User: The target is acyl carrier protein from Mycobacteroides: MNSGNGTVHGVHEIIRGLAPLRRDEIATTDRIIDDLGYDSVRAVELCVVLEMEFELRPITETEAIGMRTVGDVVGLVLERIASSSNDECLS

The starting design is a 64-residue minibinder: SEEEERIIFLILFPILKRKYRELQREIAEEQGGPPDEEGREAIREVLRKLDEKLRREVEAALAA

Folding the sequences together gives this model.
């Protein structure tokens, strides 16, 4: 219940909330720029918010350019959280 | 072009991100706390203008 499901929903809420093209629902296949209307400024803000909310290491420009879809962003966050966890209290 | 847009993004992203964090910190110091929505919108406005300026400069450099 408090596992990656909550993280995925949190990332989705952040992406939806920052998207210039507001949608009631977003899909993992939605493209950040082409479908949700992000520009360079919004992409920067997205990365800053994700880093702050999930305490991530800085997202580089090469990683940011690879975040083409909602699913790419979710995958990045989940991978970073999983690799930084030393406690196995989740299961 | 698509390739030109990728190059522009790679150059501008770290510059804009560093500026975002600088402004975020300055506002937090002045207000004694994290920026509210008004402060965040002010940051976006500054960054939008900086992005426009830098994008034009990079485009000119690539054309030369």
């Amino acid at each position: 219940m408090n596992s990656g499901n909550g993280t995925v929903h949190g990332v989705h809420e952040i992406i939806r909330g920052l998207a210039p093209l507001r949608r009631d629902e977003i899909a993992t296949t939605d493209r950040i720029i082409d479908d949700l209307g992000y520009d360079s400024v919004r992409a920067v803000e997205l990365c800053v918010v994700l880093e702050m909310e999930f305490e991530l290491r800085p997202i580089t420009e090469t990683e940011a350019i690879g975040m083409r879809t909602v699913g790419d962003v979710v995958g990045l966050v989940l991978e970073r959280i999983a690799s930084s966890s030393n406690d196995e209290c989740l299961s | 072009s698509e390739e030109e847009e990728r190059i522009i993004f790679l150059i501008l992203f770290p510059i804009l991100k560093r500026k975002y964090r600088e402004l975020q910190r300055e506002i937090a110091e002045e207000q004694g706390g994290p920026p509210d929505e008004e402060g965040r919108e002010a940051i976006r406005e500054v960054l939008r203008k900086l992005d426009e300026k830098l994008r034009r400069e990079v485009e000119a450099a690539l054309a030369a």

Where do they meet?

Expert: The binder's first helix lies across a hydrophobic patch formed by target Val44, Cys47, Val48, Ala64 and Ile65, bordered by Glu45, Glu51 and Glu61. Its second helix sits by target Ser40, Val41 and Arg42. All structures and outcomes here are computed, not measured, and may be mistaken.

Swaps are always in the binder, and the residues they touch are the target's. The starting design is the template until a variant beats it.

User: What about lysine 17 to glutamate, leucine 47 to tyrosine and arginine 48 to histidine?

Expert: Lys17 lies on Val44 and Val48, forms a salt bridge with Glu51 and hydrogen-bonds to Ile59's backbone. Leu47 touches Val41, which Arg48 grazes. The variant comes out far behind in the prediction, with no reliable placement. Glu17 probably repels target Glu51.

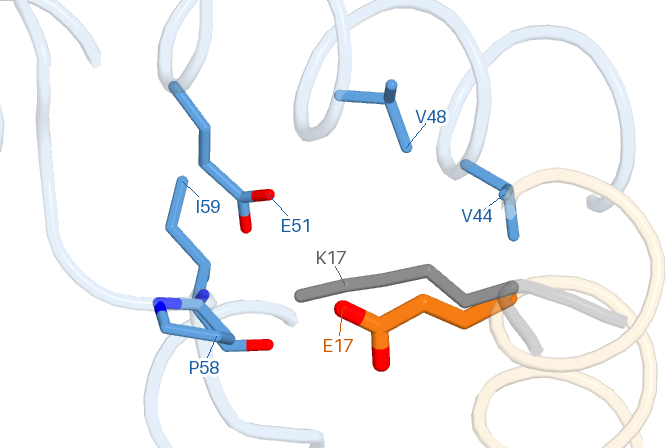
Lysine 17 to glutamate, old side chain gray and new orange, with target Val44, Glu51 and Ile59 in blue. Throughout, dashed lines are the polar contacts of just the one model drawn; only those that persist from model to model count as bonds in the text.

User: Leucine 10 to methionine, phenylalanine 13 to valine and arginine 21 to phenylalanine?

Expert: Leu10 touches Glu61, Thr62 and Ile65; Phe13 nestles among Val44, Cys47, Thr60, Glu61 and Ala64; Arg21 meets Val48 and pairs with Glu51. This is a much poorer predicted binder. Val13 reaches only Glu61, likely leaving a hollow, while Met10 loses Thr62 and Phe21 forfeits the salt bridge.

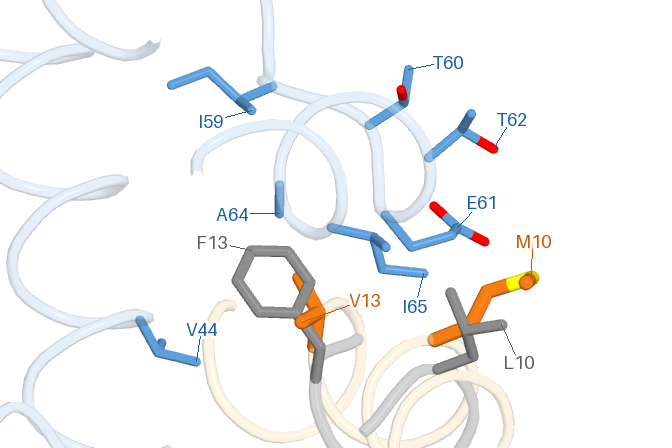
Phenylalanine 13 to valine and leucine 10 to methionine, by target Val44, Glu61 and Ile65.

User: Arginine 6 to serine, phenylalanine 13 to leucine and arginine 44 to methionine?

Expert: Arg6 touches Ile65, Phe13 fills the central patch, and Arg44 meets Val41 and Arg42 while pairing with Glu45. The variant underperforms badly in silico. Ser6 loses contact, Leu13 keeps only Val44, and Met44 cannot form the salt bridge. Each loss may contribute.

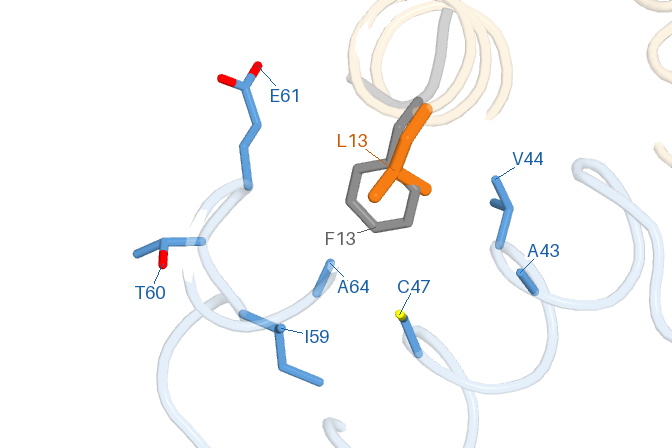
Phenylalanine 13 to leucine, by target Val44, Cys47 and Ala64.

User: Phenylalanine 9 to valine, leucine 10 to methionine and glutamine 24 to proline?

Expert: Phe9 covers Ala64 and Ile65, Leu10 spans Glu61, Thr62 and Ile65, and Gln24 brushes Val48. By the model, binding is far less likely. Val9 retains just Ile65 and Met10 just Glu61. Proline may also disturb the helix.

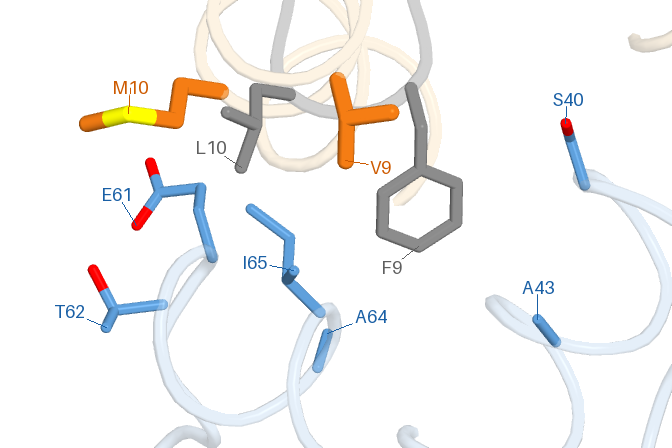
Leucine 10 to methionine and phenylalanine 9 to valine, near target Glu61, Ala64 and Ile65.

User: Phenylalanine 13 to lysine, arginine 21 to glutamine and arginine 48 to alanine?

Expert: Phe13 sits between Val44 and Ala64, Arg21 pairs with Glu51, and Arg48 skims Val41. This comes out behind in the prediction. The binder docks differently, with Lys13 reaching Glu51 and Ile59's backbone, perhaps because its charge needs polar partners.

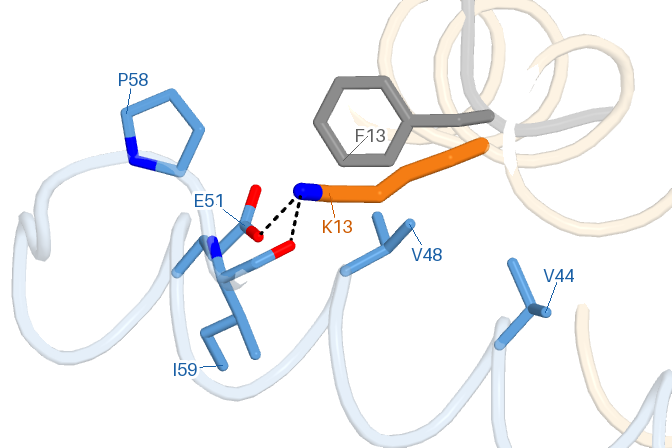
Phenylalanine 13 to lysine near target Glu51 and Ile59, with the old binder overlaid on the new pose.

User: Phenylalanine 13 to leucine, leucine 16 to valine, lysine 17 to asparagine and glutamine 24 to leucine?

Expert: The first three all touch Val44, Lys17 also holds Glu51 and Ile59, and Gln24 grazes Val48. The result is a far poorer predicted binder. It slides, putting Leu13 on Ala64 and Ile65 and leaving Asn17 only Val44. The old residues probably help fix the helix's position.

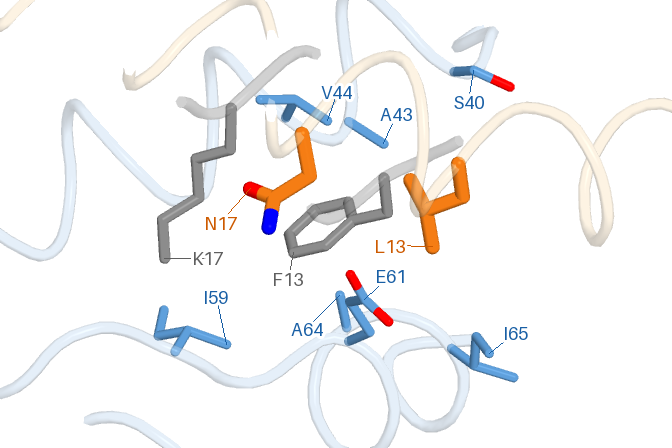
Phenylalanine 13 to leucine and lysine 17 to asparagine, by target Val44, Ala64 and Ile65.

User: Leucine 10 to methionine, proline 14 to glutamine, leucine 16 to phenylalanine and leucine 47 to phenylalanine?

Expert: Leu10 touches Glu61, Thr62 and Ile65; the others touch Glu61, Val44 and Val41, respectively. In silico, this underperforms heavily. Gln14 adds a hydrogen bond to Glu61 and both phenylalanines keep the old partners, but Met10 loses Thr62 and Ile65. Branched leucine may fit there better.

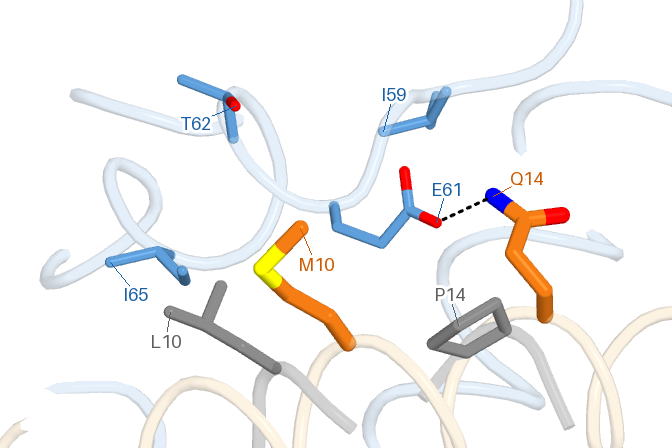
Leucine 10 to methionine and proline 14 to glutamine, beside target Glu61, Thr62 and Ile65.

User: Arginine 6 to glutamate, phenylalanine 13 to leucine and lysine 17 to leucine?

Expert: Arg6 rests on Ile65, Phe13 on the central patch, and Lys17 links Glu51 with Ile59. The variant is less likely to bind, by the model. The binder shifts and Glu6 pairs with Arg68, apparently too little to replace the ring and lysine's polar bonds.

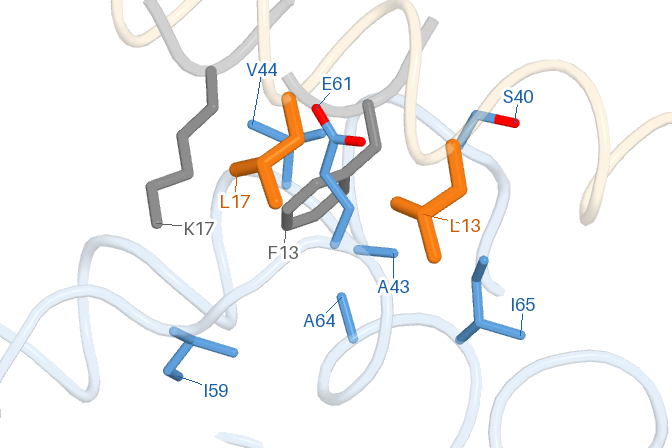
Phenylalanine 13 to leucine and lysine 17 to leucine, near target Ala43, Val44 and Glu61.

User: Phenylalanine 13 to lysine, arginine 21 to histidine and arginine 44 to glutamate?

Expert: Phe13 covers Val44 and Cys47, while Arg21 and Arg44 pair with Glu51 and Glu45. The prediction puts this far behind, without a dependable pose. Charge on the hydrophobic patch and repulsion from target Glu45 are plausible causes.

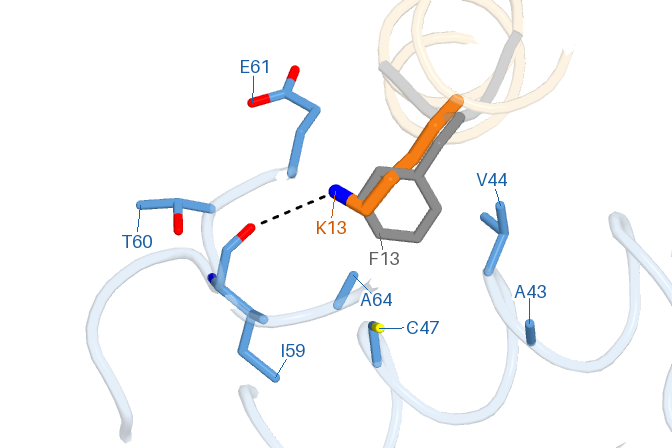
Phenylalanine 13 to lysine, by target Val44, Cys47 and Ala64.

User: Phenylalanine 13 to tryptophan, tyrosine 20 to glutamine and aspartate 51 to asparagine?

Expert: Phe13 occupies the central patch, Tyr20 covers Val44 and Val48 and hydrogen-bonds to Glu45, and Asp51 skims Ser40 and Val41. This is a much poorer predicted binder. Trp13 adds Ile59, but Gln20 loses the hydrogen bond, and binder Arg6 and Leu10 lose packing. The larger ring may nudge the helix outward.

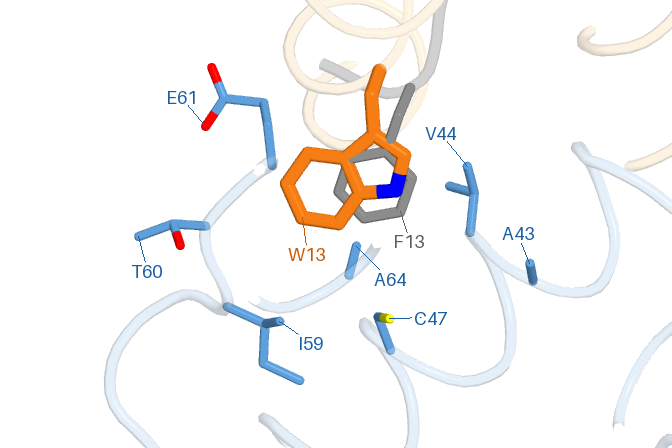
Phenylalanine 13 to tryptophan, among target Val44, Ile59 and Ala64.

User: Leucine 10 to phenylalanine, proline 14 to leucine and lysine 17 to glutamate?

Expert: Leu10 and Pro14 share Glu61, and Lys17 pairs with Glu51. The model makes binding far less likely. Phe10 touches only Ile65, Leu14 hardly reaches Glu61, and Glu17 sits near Glu51, presumably repelling it.

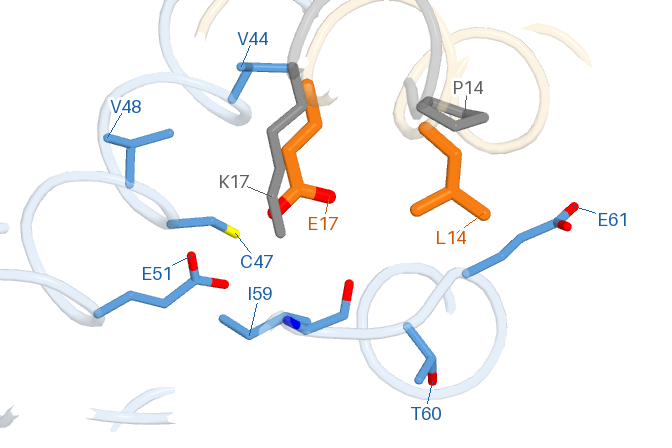
Lysine 17 to glutamate and proline 14 to leucine, near target Glu51 and Glu61.

User: Arginine 21 to leucine, arginine 40 to isoleucine and arginine 48 to tyrosine?

Expert: Arg21 meets Val48 and Glu51, while Arg40 grazes Glu45 and Arg48 grazes Val41. This comes out ahead in the prediction and becomes the template. Tyr48 lies against Asp39 and Val41 and hydrogen-bonds to Asp39 and Arg42. Leu21 keeps Val48 without the salt bridge, and Ile40 stays marginal. Tyrosine's added contacts are the likeliest explanation, though no swap is isolated.

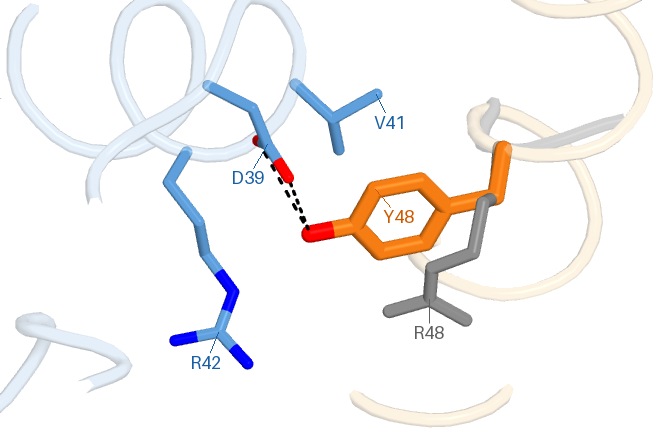
Arginine 48 to tyrosine, beside target Asp39, Val41 and Arg42.

User: On that template, phenylalanine 9 to leucine, lysine 17 to histidine, leucine 21 to phenylalanine and leucine 47 to methionine?

Expert: Phe9 now covers Ala43, Ala64 and Ile65; Lys17 holds Glu51 and Ile59; Leu21 touches Val48, and Leu47 Val41. The variant greatly underperforms in silico. His17 hydrogen-bonds to Glu51 but misses Ile59, Leu9 leaves both alanines, and Phe21 scarcely meets Val48. Histidine probably lacks lysine's reach and charge.

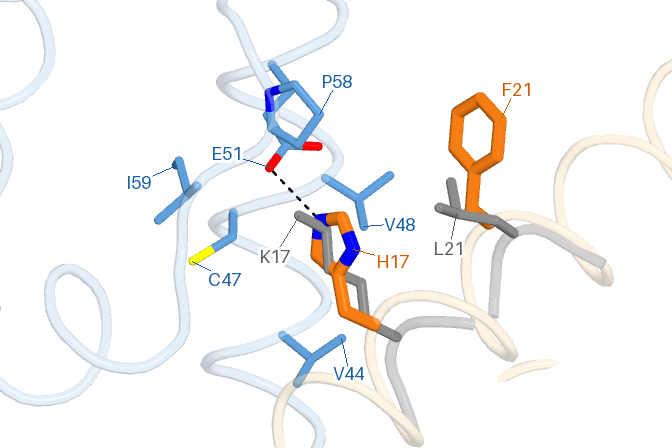
Lysine 17 to histidine and leucine 21 to phenylalanine, by target Val48, Glu51 and Ile59.

User: Leucine 10 to valine, proline 14 to glutamine and tyrosine 48 to lysine?

Expert: Leu10 spans Glu61, Thr62 and Ile65, Pro14 touches Glu61, and Tyr48 engages Asp39, Val41 and Arg42. This is a poorer predicted binder. Val10 keeps only Glu61 and Lys48 merely brushes Val41, losses that seem to outweigh Gln14's hydrogen bond to Glu61.

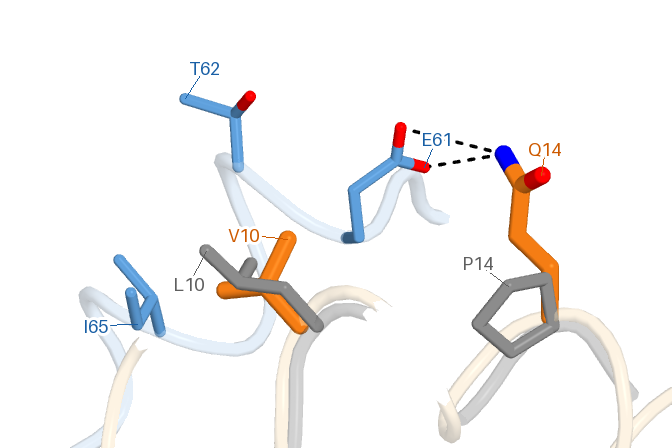
Leucine 10 to valine and proline 14 to glutamine, near target Glu61, Thr62 and Ile65.

User: Leucine 16 to isoleucine, lysine 17 to arginine and arginine 55 to leucine?

Expert: Leu16 touches Ser40, Arg55 hydrogen-bonds to it, and Lys17 links Glu51 with Ile59. The variant falls behind in the prediction. Ile16 gains Val41 and Val44, but Leu55 loses contact. Arg17 keeps the salt bridge without Val48 or the backbone bond, suggesting that charge alone is insufficient.

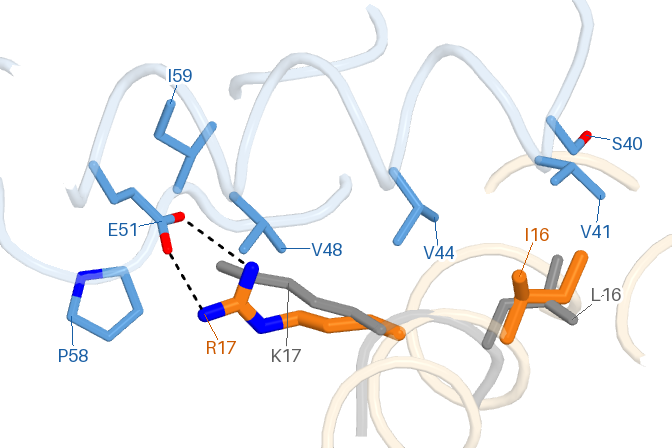
Lysine 17 to arginine and leucine 16 to isoleucine, by target Ser40, Val44 and Glu51.

User: Phenylalanine 9 to asparagine, phenylalanine 13 to asparagine, leucine 16 to arginine and arginine 44 to tryptophan?

Expert: The rings share Ala64, Leu16 meets Ser40, and Arg44 pairs with Glu45. Binding is much less likely, by the model, and no trustworthy arrangement emerges. Small polar asparagines probably cannot cover the hydrophobic patch.

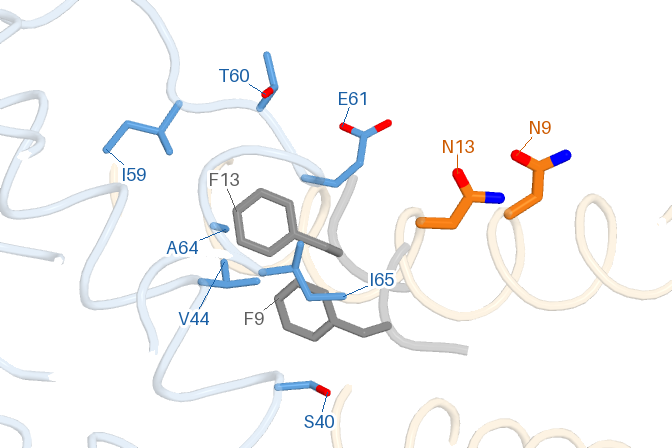
Phenylalanine 13 to asparagine and phenylalanine 9 to asparagine, overlaid on the template's pose near target Val44, Ala64 and Ile65.

User: Proline 14 to serine, leucine 21 to valine and arginine 44 to lysine?

Expert: Pro14 touches Glu61, Leu21 touches Val48, and Arg44 lies against Arg42 while pairing with Glu45. This underperforms sharply in silico. Lys44 preserves the salt bridge, but Ser14 hardly meets Glu61 and Val21 loses contact, so reduced packing may be responsible.

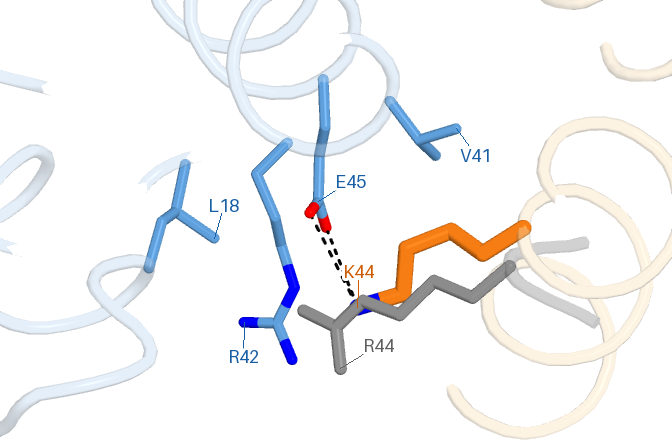
Arginine 44 to lysine, beside target Val41, Arg42 and Glu45.

User: Phenylalanine 9 to leucine, leucine 16 to valine and lysine 17 to glutamate?

Expert: Phe9 covers Ala43, Ala64 and Ile65, Leu16 meets Ser40, and Lys17 pairs with Glu51. The prediction leaves this far behind, with its placement uncertain. Repulsion between binder Glu17 and target Glu51 is again a likely factor.

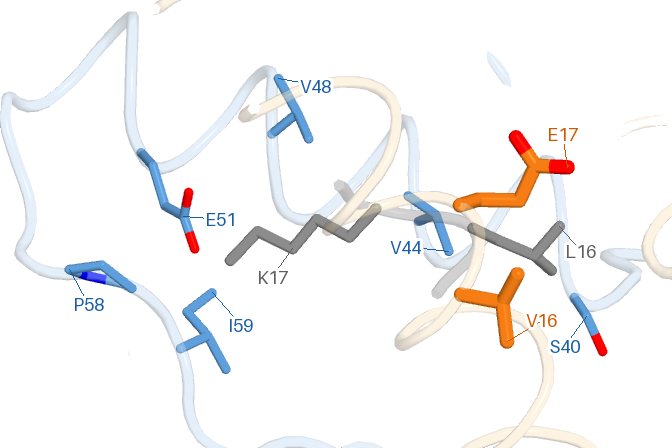
Lysine 17 to glutamate and leucine 16 to valine, near target Ser40, Val44 and Glu51.

User: Glutamate 3 to arginine, glutamate 41 to arginine, alanine 42 to arginine and glutamate 52 to arginine?

Expert: None of these consistently touches the target. The variant is a better predicted binder and becomes the template. The arginines make no lasting contacts either, and Phe13 loses Thr60, Leu16 loses Ser40, and Tyr48 loses its bond to target Arg42. Contacts do not explain the gain; added positive charge may attract this acidic target from a distance.

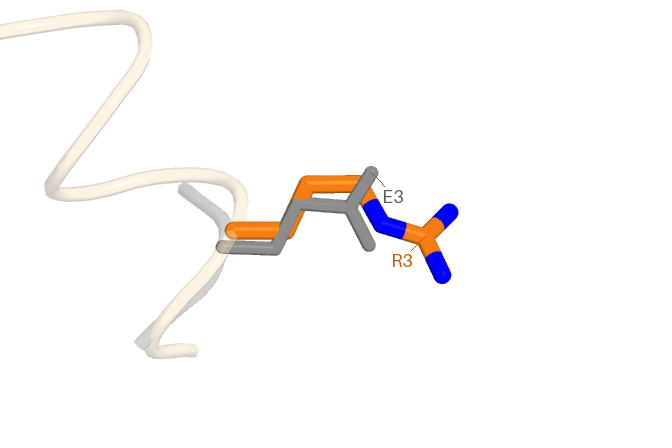
Glutamate 3 to arginine, with no target residue near enough to draw.

User: Which design is best overall?

Expert: That latest template, which outperforms the start in silico and has a confidently predicted interface. It carries Leu21, Ile40 and Tyr48, plus Arg3, Arg41, Arg42 and Arg52: SEREERIIFLILFPILKRKYLELQREIAEEQGGPPDEEGIRRIREVLYKLDRKLRREVEAALAA

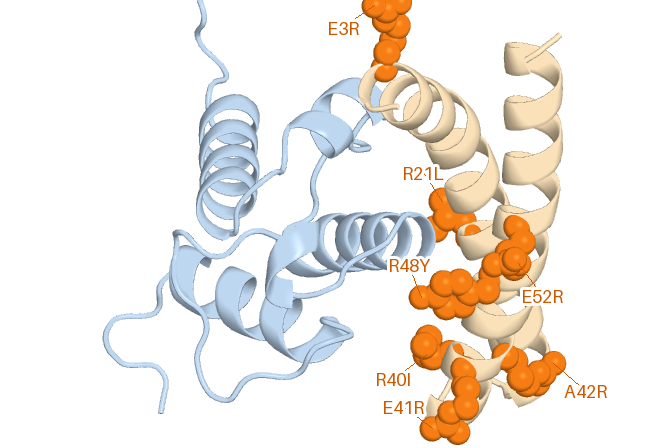
The final complex, target pale blue and binder pale orange, with side chains changed from the start as orange spheres.

User: What does this target want from a binder?

Expert: The predictions favor a hydrophobic first-helix face: Phe13 between target Val44, Cys47 and Ala64, Phe9 and Leu10 over Ile65, and Pro14 against Glu61. Lys17 has the reach and charge to engage both Glu51 and Ile59's backbone. Tyr20 hydrogen-bonds to Glu45 and joins Leu21 on Val48.

On the second helix, they favor Leu47 and Tyr48 over Val41, with tyrosine bonding to Asp39, along with Arg44 near Glu45 and Arg55 near Ser40. A more positive surface away from the interface also appears helpful.

They disfavor glutamate at binder position 17, smaller or polar side chains at 9 and 13, and replacing Leu10. Because the swaps come in groups, each of these preferences remains an inference.